# Fitting a small helical binder to an HNH domain

How do you grip a protein surface where oily aromatic rings sit among charged side chains? The rings are best shielded from water, while the charges need either water or a partner. This site on a bacterial HNH domain-containing protein poses that problem to an 83-residue minibinder.

Target sequence: MSGTCELCGRERELTFHHLIPRTTHRNKWFKKNFTRDELNRGLDLCRDCHSAIHTFIPNEKHLGRDFNTREKLLEHPELARFVEWVAHRGGKQRYRMRGGAPRR

Starting binder: QTLEELLAALESLASKEPGEDSAPFFLAYERLRRSRKPSKAKLKELLRFLKRYYRRNRSRMDRSYAEEFRKLIRAFEEYIRSQ

Here is the predicted structure of the unmutated complex.
């Protein structure tokens, strides 16, 4: 599915990123602090941006607790610089992805 | 400069990454670029990361990219030895 990446703005194949990772949805604190609708919110991201979130913020509870909106994600200095960097590299797709969407 | 050569090689590999997964290379690039004199420990951490990435993704790499990647790993090892 192609579209505009909600972090870098490039036109790419998109994957869905849960702002609050699915692995945390059964955690008592997350269930208490977020509605079902909030737990299911996410962004449609290109593979670069989706993978970058988990690369820079690998702890999923930390990600879901402290970076659970688009705006908070962009407050992360390294992620913000990455998003700027890929945006300036243009939209050329050099090869096809295999395997489909990331599981996280 | 050897450090500058590593930075150029990291950027080259990131721009050619076959699975649209350039974040690990950008992370390595940015952390190395921001450091005027990266510690040996930090360099070894980055090297371990690069080796793990290569191992996990080798099957998706064409021959030319894989060779370039191995050259980068060797260059990293040489640089660390000289520090």

All structures and binding effects described here are computed predictions, and none is a laboratory measurement.

At the start, the binder's second helix lays Ala23, Phe26 and Leu27 against a target patch that includes Phe56, Phe82 and Trp85. The loop before that helix meets target Asp48 and Ser51. Each variant makes substitutions in the running best, initially the starting binder, and is compared with it.

## The loop and the second helix

What does Gly19→Glu do in the loop? The modelled interface deteriorates sharply. Glycine only grazes target Arg47, and the variant cannot be placed reliably, so there are no new contacts to inspect. The loop may need glycine's small size or backbone freedom.

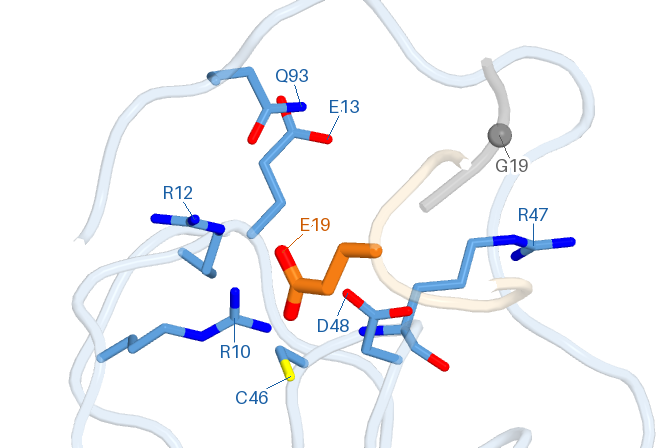
Gly19→Glu overlaid on the earlier pose near target Arg12, Arg47 and Asp48, with the old side chain gray, the new one orange and target residues blue. Each close-up shows one of several predicted models, with close polar atoms joined by dashes; the text follows the consensus of the predictions, so the two can differ.

How does the neighbouring Glu20→Gln fare? Predicted binding is essentially unchanged. Glutamate forms a salt bridge with target Arg12 and a backbone hydrogen bond with target Asp48, whereas neutral glutamine only brushes them. Those interactions appear dispensable, and the starting binder stays.

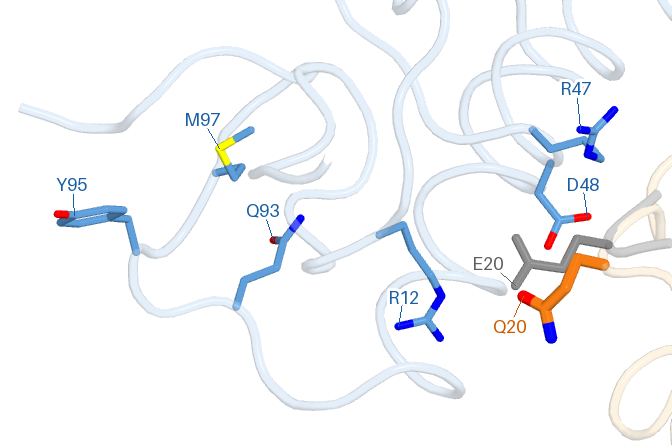
Glu20→Gln beside target Arg12, Arg47 and Asp48.

What happens with Phe26→Leu in the second helix? Predicted binding is reduced. Phenylalanine nestles against target Phe56, Arg81, Phe82 and Trp85, while the leucine variant has no dependable pose. Leucine is also hydrophobic, but probably cannot replace a broad, flat ring.

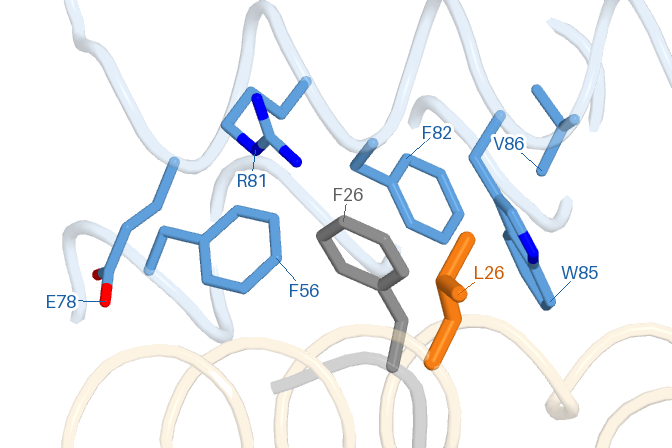
Phe26→Leu overlaid on the earlier pose among target Phe56, Arg81, Phe82 and Trp85.

And Ser22→Asp with Leu27→Trp? Predicted binding is greatly reduced. Serine hydrogen-bonds to target Asp48 and leucine rests on target Phe56, but the variant's placement is uncertain. Repulsion between aspartates or crowding by tryptophan could each be responsible.

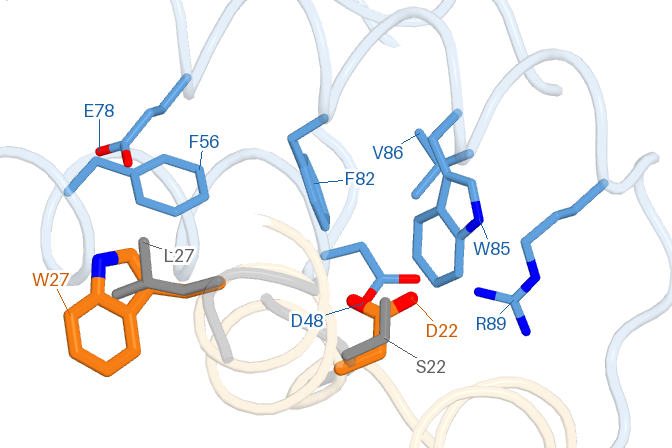
Ser22→Asp and Leu27→Trp overlaid on the earlier pose near target Asp48, Phe56 and Trp85.

## The loops and the target's tail

What comes of pairing Glu17→Ala in the loop with Tyr65→Phe in the fourth helix? The modelled interface improves greatly, and this becomes the running best. Glutamate hardly meets target Arg94, whereas alanine makes a backbone hydrogen bond to it. Tyrosine has no stable contact, but phenylalanine, lacking the hydroxyl, lies against target Tyr95 and Met97.

Engaging the target's C-terminal tail plausibly outweighs the hydrogen bonds lost at target Asp48 and Ser51, though neither substitution can take sole credit.

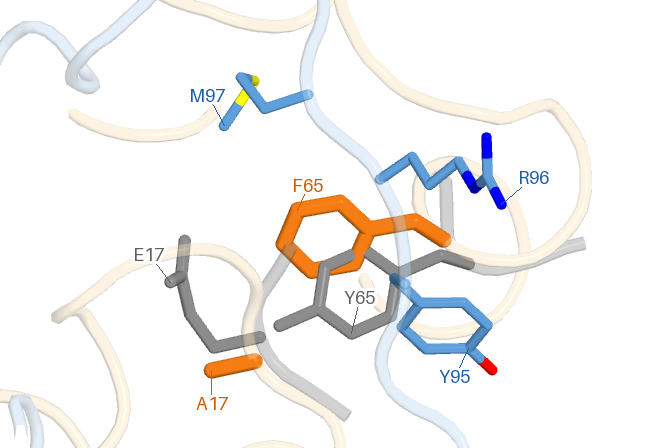
Glu17→Ala and Tyr65→Phe near target Tyr95, Arg96 and Met97.

How about two loop substitutions, Asp21→Phe and Met61→Phe? Predicted binding is improved, and both are carried forward. In the preceding design, aspartate meets target Pro102 and Arg104, and methionine touches target Met97. Neither new ring finds a steady partner. Elsewhere, binder Ala23 gains contact with target Phe56, and binder Phe49 with target Thr55, so the benefit may be indirect.

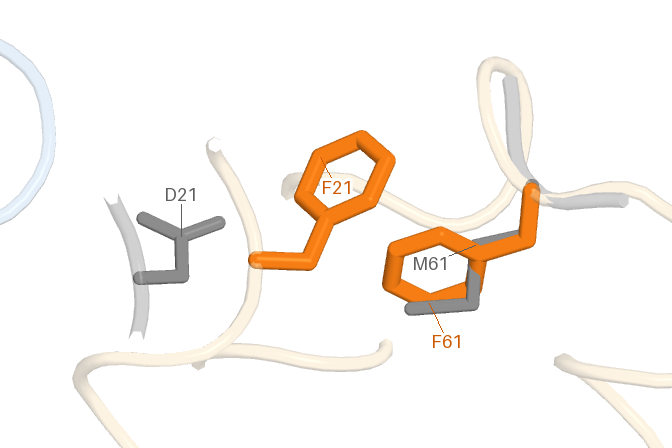
Asp21→Phe and Met61→Phe, with no target residue close enough to draw.

What does Gly19→Glu do in this background? The modelled interface again deteriorates sharply. Where glycine skims target Asp48, glutamate presses against that like charge while forming salt bridges with target Arg10 and Arg12. The binder shifts and loses second-helix contacts, suggesting that the salt bridges come at the expense of the overall fit.

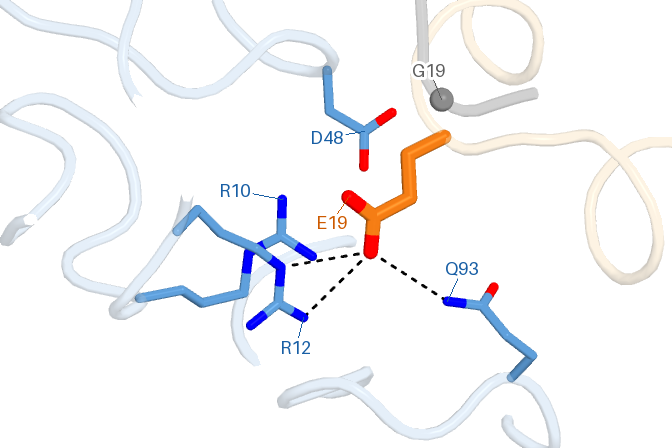
Gly19→Glu among target Arg10, Arg12 and Asp48.

## The helix face on the aromatic patch

What follows from Pro24→Asn with Leu27→Thr? Predicted binding is about the same, and neither is kept. Proline rests on target Thr55, and leucine on target Phe56 and Glu78. Their polar replacements make only glancing contact, but new packing elsewhere against target Trp85 and Met97 may compensate.

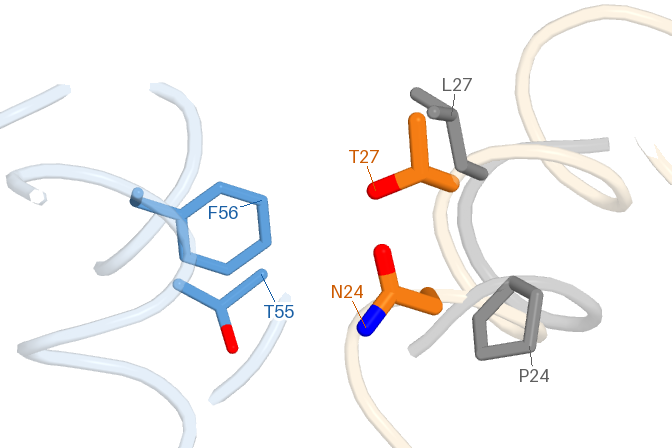
Pro24→Asn and Leu27→Thr beside target Thr55 and Phe56.

How does the binder respond to Ser15→Pro with Phe26→Leu? Its predicted binding is greatly reduced. In the first helix, serine's backbone hydrogen bond to target Arg89 disappears. Phenylalanine reaches target Arg81, Phe82, Trp85 and Met97, but leucine retains only Trp85, and the pose moves. This fits the result for leucine alone, and proline may add strain to its helix.

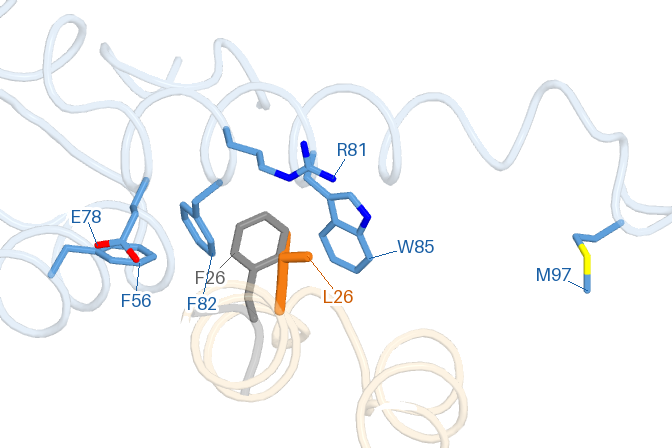
Phe26→Leu near target Arg81, Phe82, Trp85 and Met97.

What about Glu20→Met with Ala23→Arg? The modelled interface deteriorates severely. Glutamate makes a backbone hydrogen bond to target Ser51, and alanine tucks among target Ala52, Thr55, Phe56 and Phe82. No trustworthy pose emerges for the variant. A long, charged arginine probably cannot fit where a methyl group sits, although its effect is not isolated.

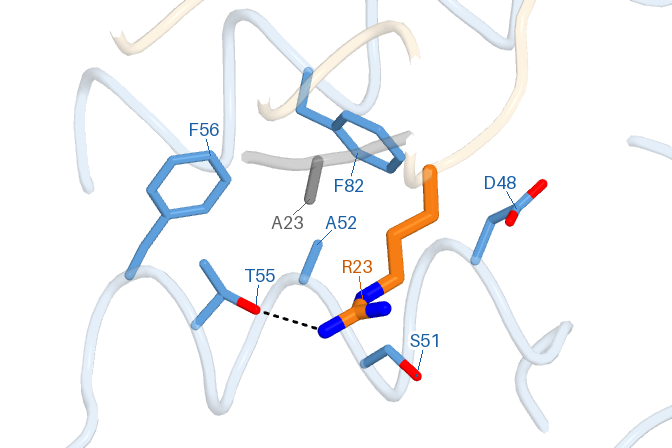
Ala23→Arg among target Ala52, Thr55, Phe56 and Phe82.

Where does Ala8→Ile with Leu27→Phe lead? Predicted binding is reduced. Binder position 8 has no lasting target contact either way. Phenylalanine keeps leucine's contact with target Phe56 but loses target Glu78. The binder also drops a hydrogen bond to target Arg89 while gaining contacts along the tail, so the cause is unclear.

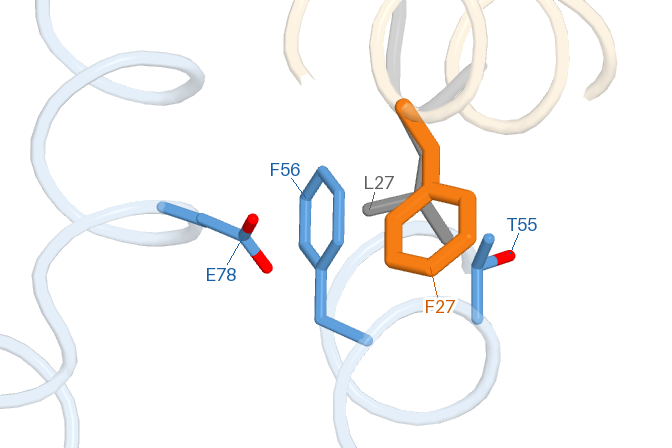
Leu27→Phe beside target Thr55, Phe56 and Glu78.

What is the effect of Pro24→Gln with Leu27→Val? Predicted binding is roughly unchanged, so the running best stands. Glutamine takes over proline's packing on target Thr55, and valine, like leucine, reaches target Phe56. Both binder positions seem to allow some variety.

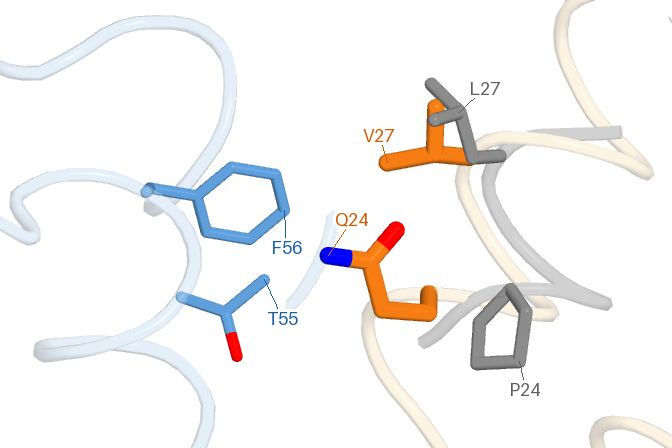
Pro24→Gln and Leu27→Val next to target Thr55 and Phe56.

And Pro24→Asn with Phe26→Val? The modelled interface deteriorates markedly. Proline touches target Thr55 and phenylalanine spans the aromatic patch, while the variant lacks a convincing pose. Since asparagine is tolerated in an earlier pairing, suspicion falls on valine, which is short and less suited to a helix.

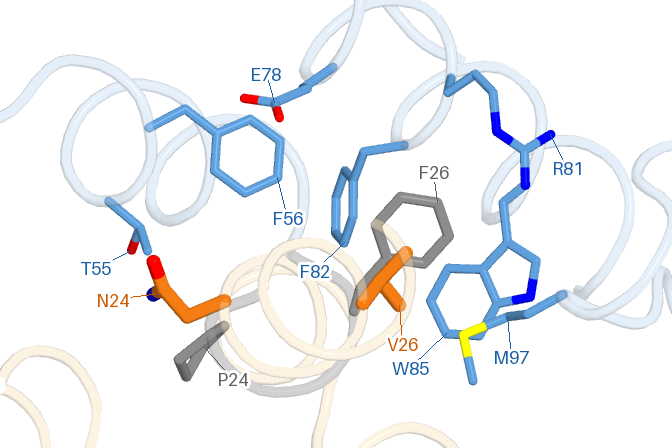
Pro24→Asn and Phe26→Val overlaid on the earlier pose near target Thr55, Phe82 and Trp85.

What do Leu27→Tyr and Glu30→Asp do together? The modelled interface holds about level, and the pair is not adopted. Tyrosine preserves leucine's contacts with target Phe56 and Glu78. Aspartate keeps glutamate's salt bridge to target Arg81 and adds packing there, a gain perhaps offset when binder Arg31 loses its salt bridge to target Glu78.

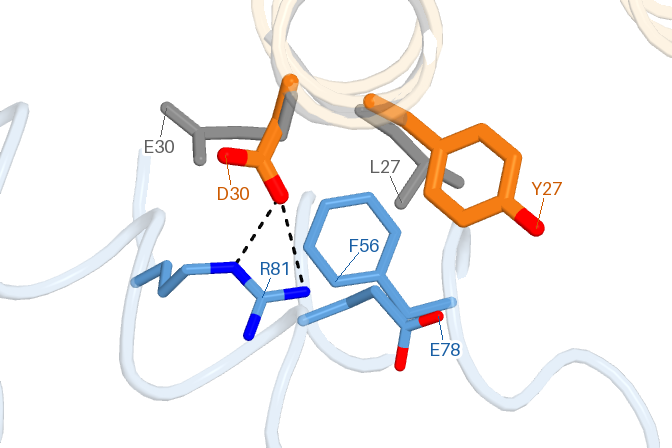
Leu27→Tyr and Glu30→Asp beside target Phe56, Glu78 and Arg81.

How does Glu20→Gln combine with Phe26→Ile? Predicted binding is greatly reduced. Glutamine retains the backbone hydrogen bond to target Ser51. Isoleucine still touches target Phe82 and Trp85 but gives up the ring's reach to target Arg81 and Met97. Glu20→Gln alone makes little difference in the starting binder, so the missing ring is the likelier cause.

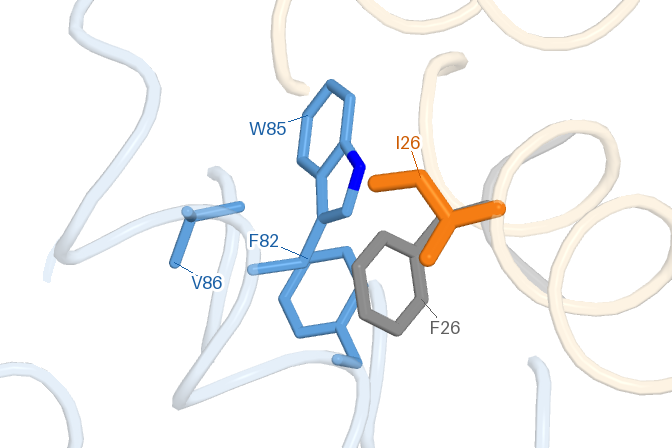
Phe26→Ile near target Phe82, Trp85 and Val86.

## The flanking helices and the charged rim

What happens with Leu10→Phe and Arg33→Phe? The modelled interface deteriorates substantially. Leucine and arginine lightly touch target Met97 and Arg98, respectively, and neither ring makes a stable contact. Such small contact changes do not explain the result; the binder's own fold may be disturbed.

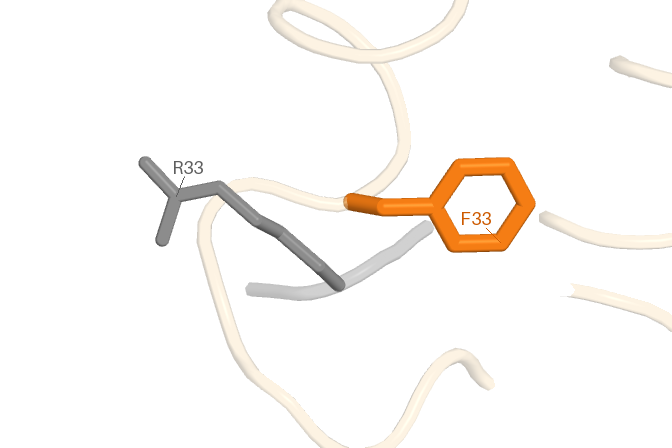
Arg33→Phe, with no target residue near enough to draw.

What about Leu10→Lys with Glu11→Met in the first helix? Predicted binding is sharply reduced. Lysine loses leucine's faint contact with target Met97, while binder position 11 trades target Met97 for Trp85. Again the contacts say little, but this variant and the previous one both replace binder Leu10, which may help hold the helices together.

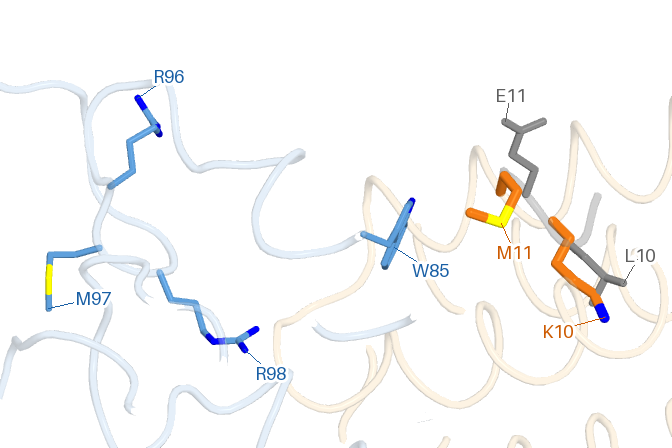
Leu10→Lys and Glu11→Met near target Trp85 and Met97.

What does Glu30→Asp do alone? The modelled interface improves, giving a new running best. Aspartate, one methylene shorter, keeps the salt bridge to target Arg81 and also packs against it, despite approaching the like charge of target Glu78. Binder Ser22 gains a hydrogen bond to target Asp48, and binder Phe21 meets target Met97, although some other contacts lapse. A closer fit at the rim may explain the gain, which Leu27→Tyr apparently cancels in the earlier pair.

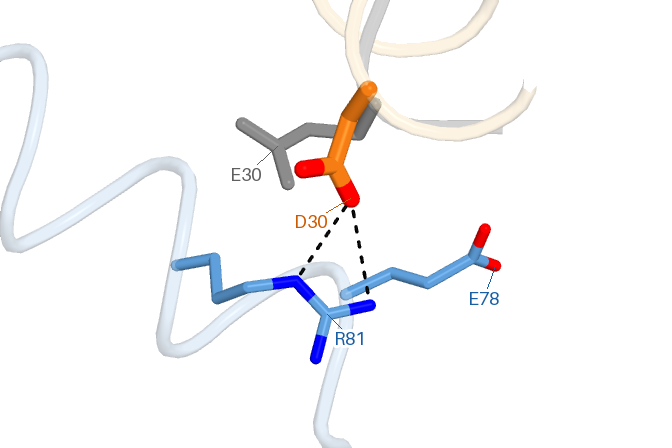
Glu30→Asp beside target Glu78 and Arg81.

How do Ser15→Ala and Glu68→Asp fare? Predicted binding is practically unchanged, and neither is kept. Alanine, like serine, only skirts target Trp85 and Arg89. In the fourth helix, aspartate maintains glutamate's packing against target Tyr95 and adds a hydrogen bond, which may merely replace one to water.

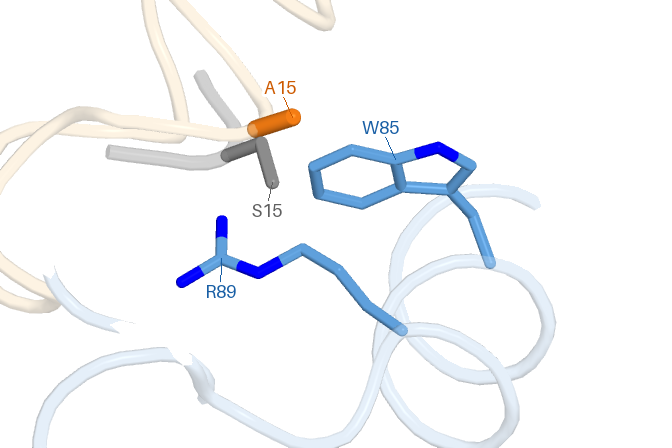
Ser15→Ala near target Trp85 and Arg89.

## What this surface wants

The best design overall carries Glu17→Ala, Asp21→Phe, Glu30→Asp, Met61→Phe and Tyr65→Phe. Its predicted binding is greatly improved over the start, and its interface is modelled with confidence.

Final binder: QTLEELLAALESLASKAPGEFSAPFFLAYDRLRRSRKPSKAKLKELLRFLKRYYRRNRSRFDRSFAEEFRKLIRAFEEYIRSQ

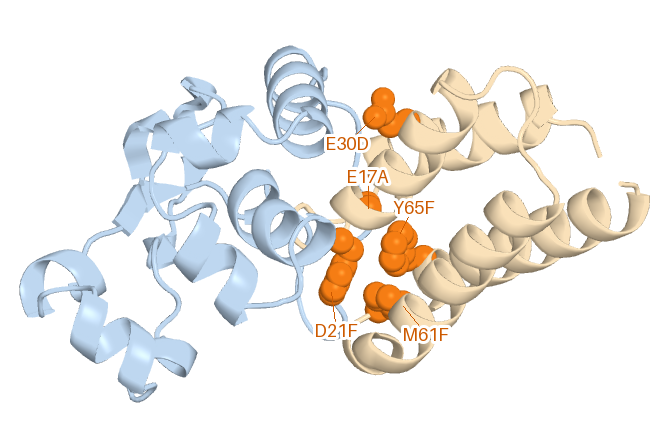
The final complex, with the target pale blue, the binder pale orange and side chains that differ from the start as orange spheres.

The predictions favor a hydrophobic centre with a particular shape. Binder Phe26 supplies a broad ring against target Arg81, Phe82 and Trp85, while small Ala23 fits against target Ala52, Thr55 and Phe82. Binder positions 24 and 27 are more forgiving, though no variant there surpasses proline and leucine.

Around that centre, they favor a short acid at binder position 30 facing target Arg81, and the best design retains Ser22 as a hydrogen-bond partner for target Asp48. They also favor engaging the target's tail, where binder Ala17 makes a backbone hydrogen bond to target Arg94 and binder Phe65 rests on target Tyr95. Those two residues are supported only as a pair, as are binder Phe21 and Phe61.

The predictions argue against an aliphatic replacement for binder Phe26 and against glutamate in place of binder Gly19. Paired substitutions also suggest caution about replacing binder Leu10, or introducing proline at 15, an acid at 22 or a large charged residue at 23. On this surface, a new salt bridge or hydrogen bond appears useful only if the surrounding fit survives.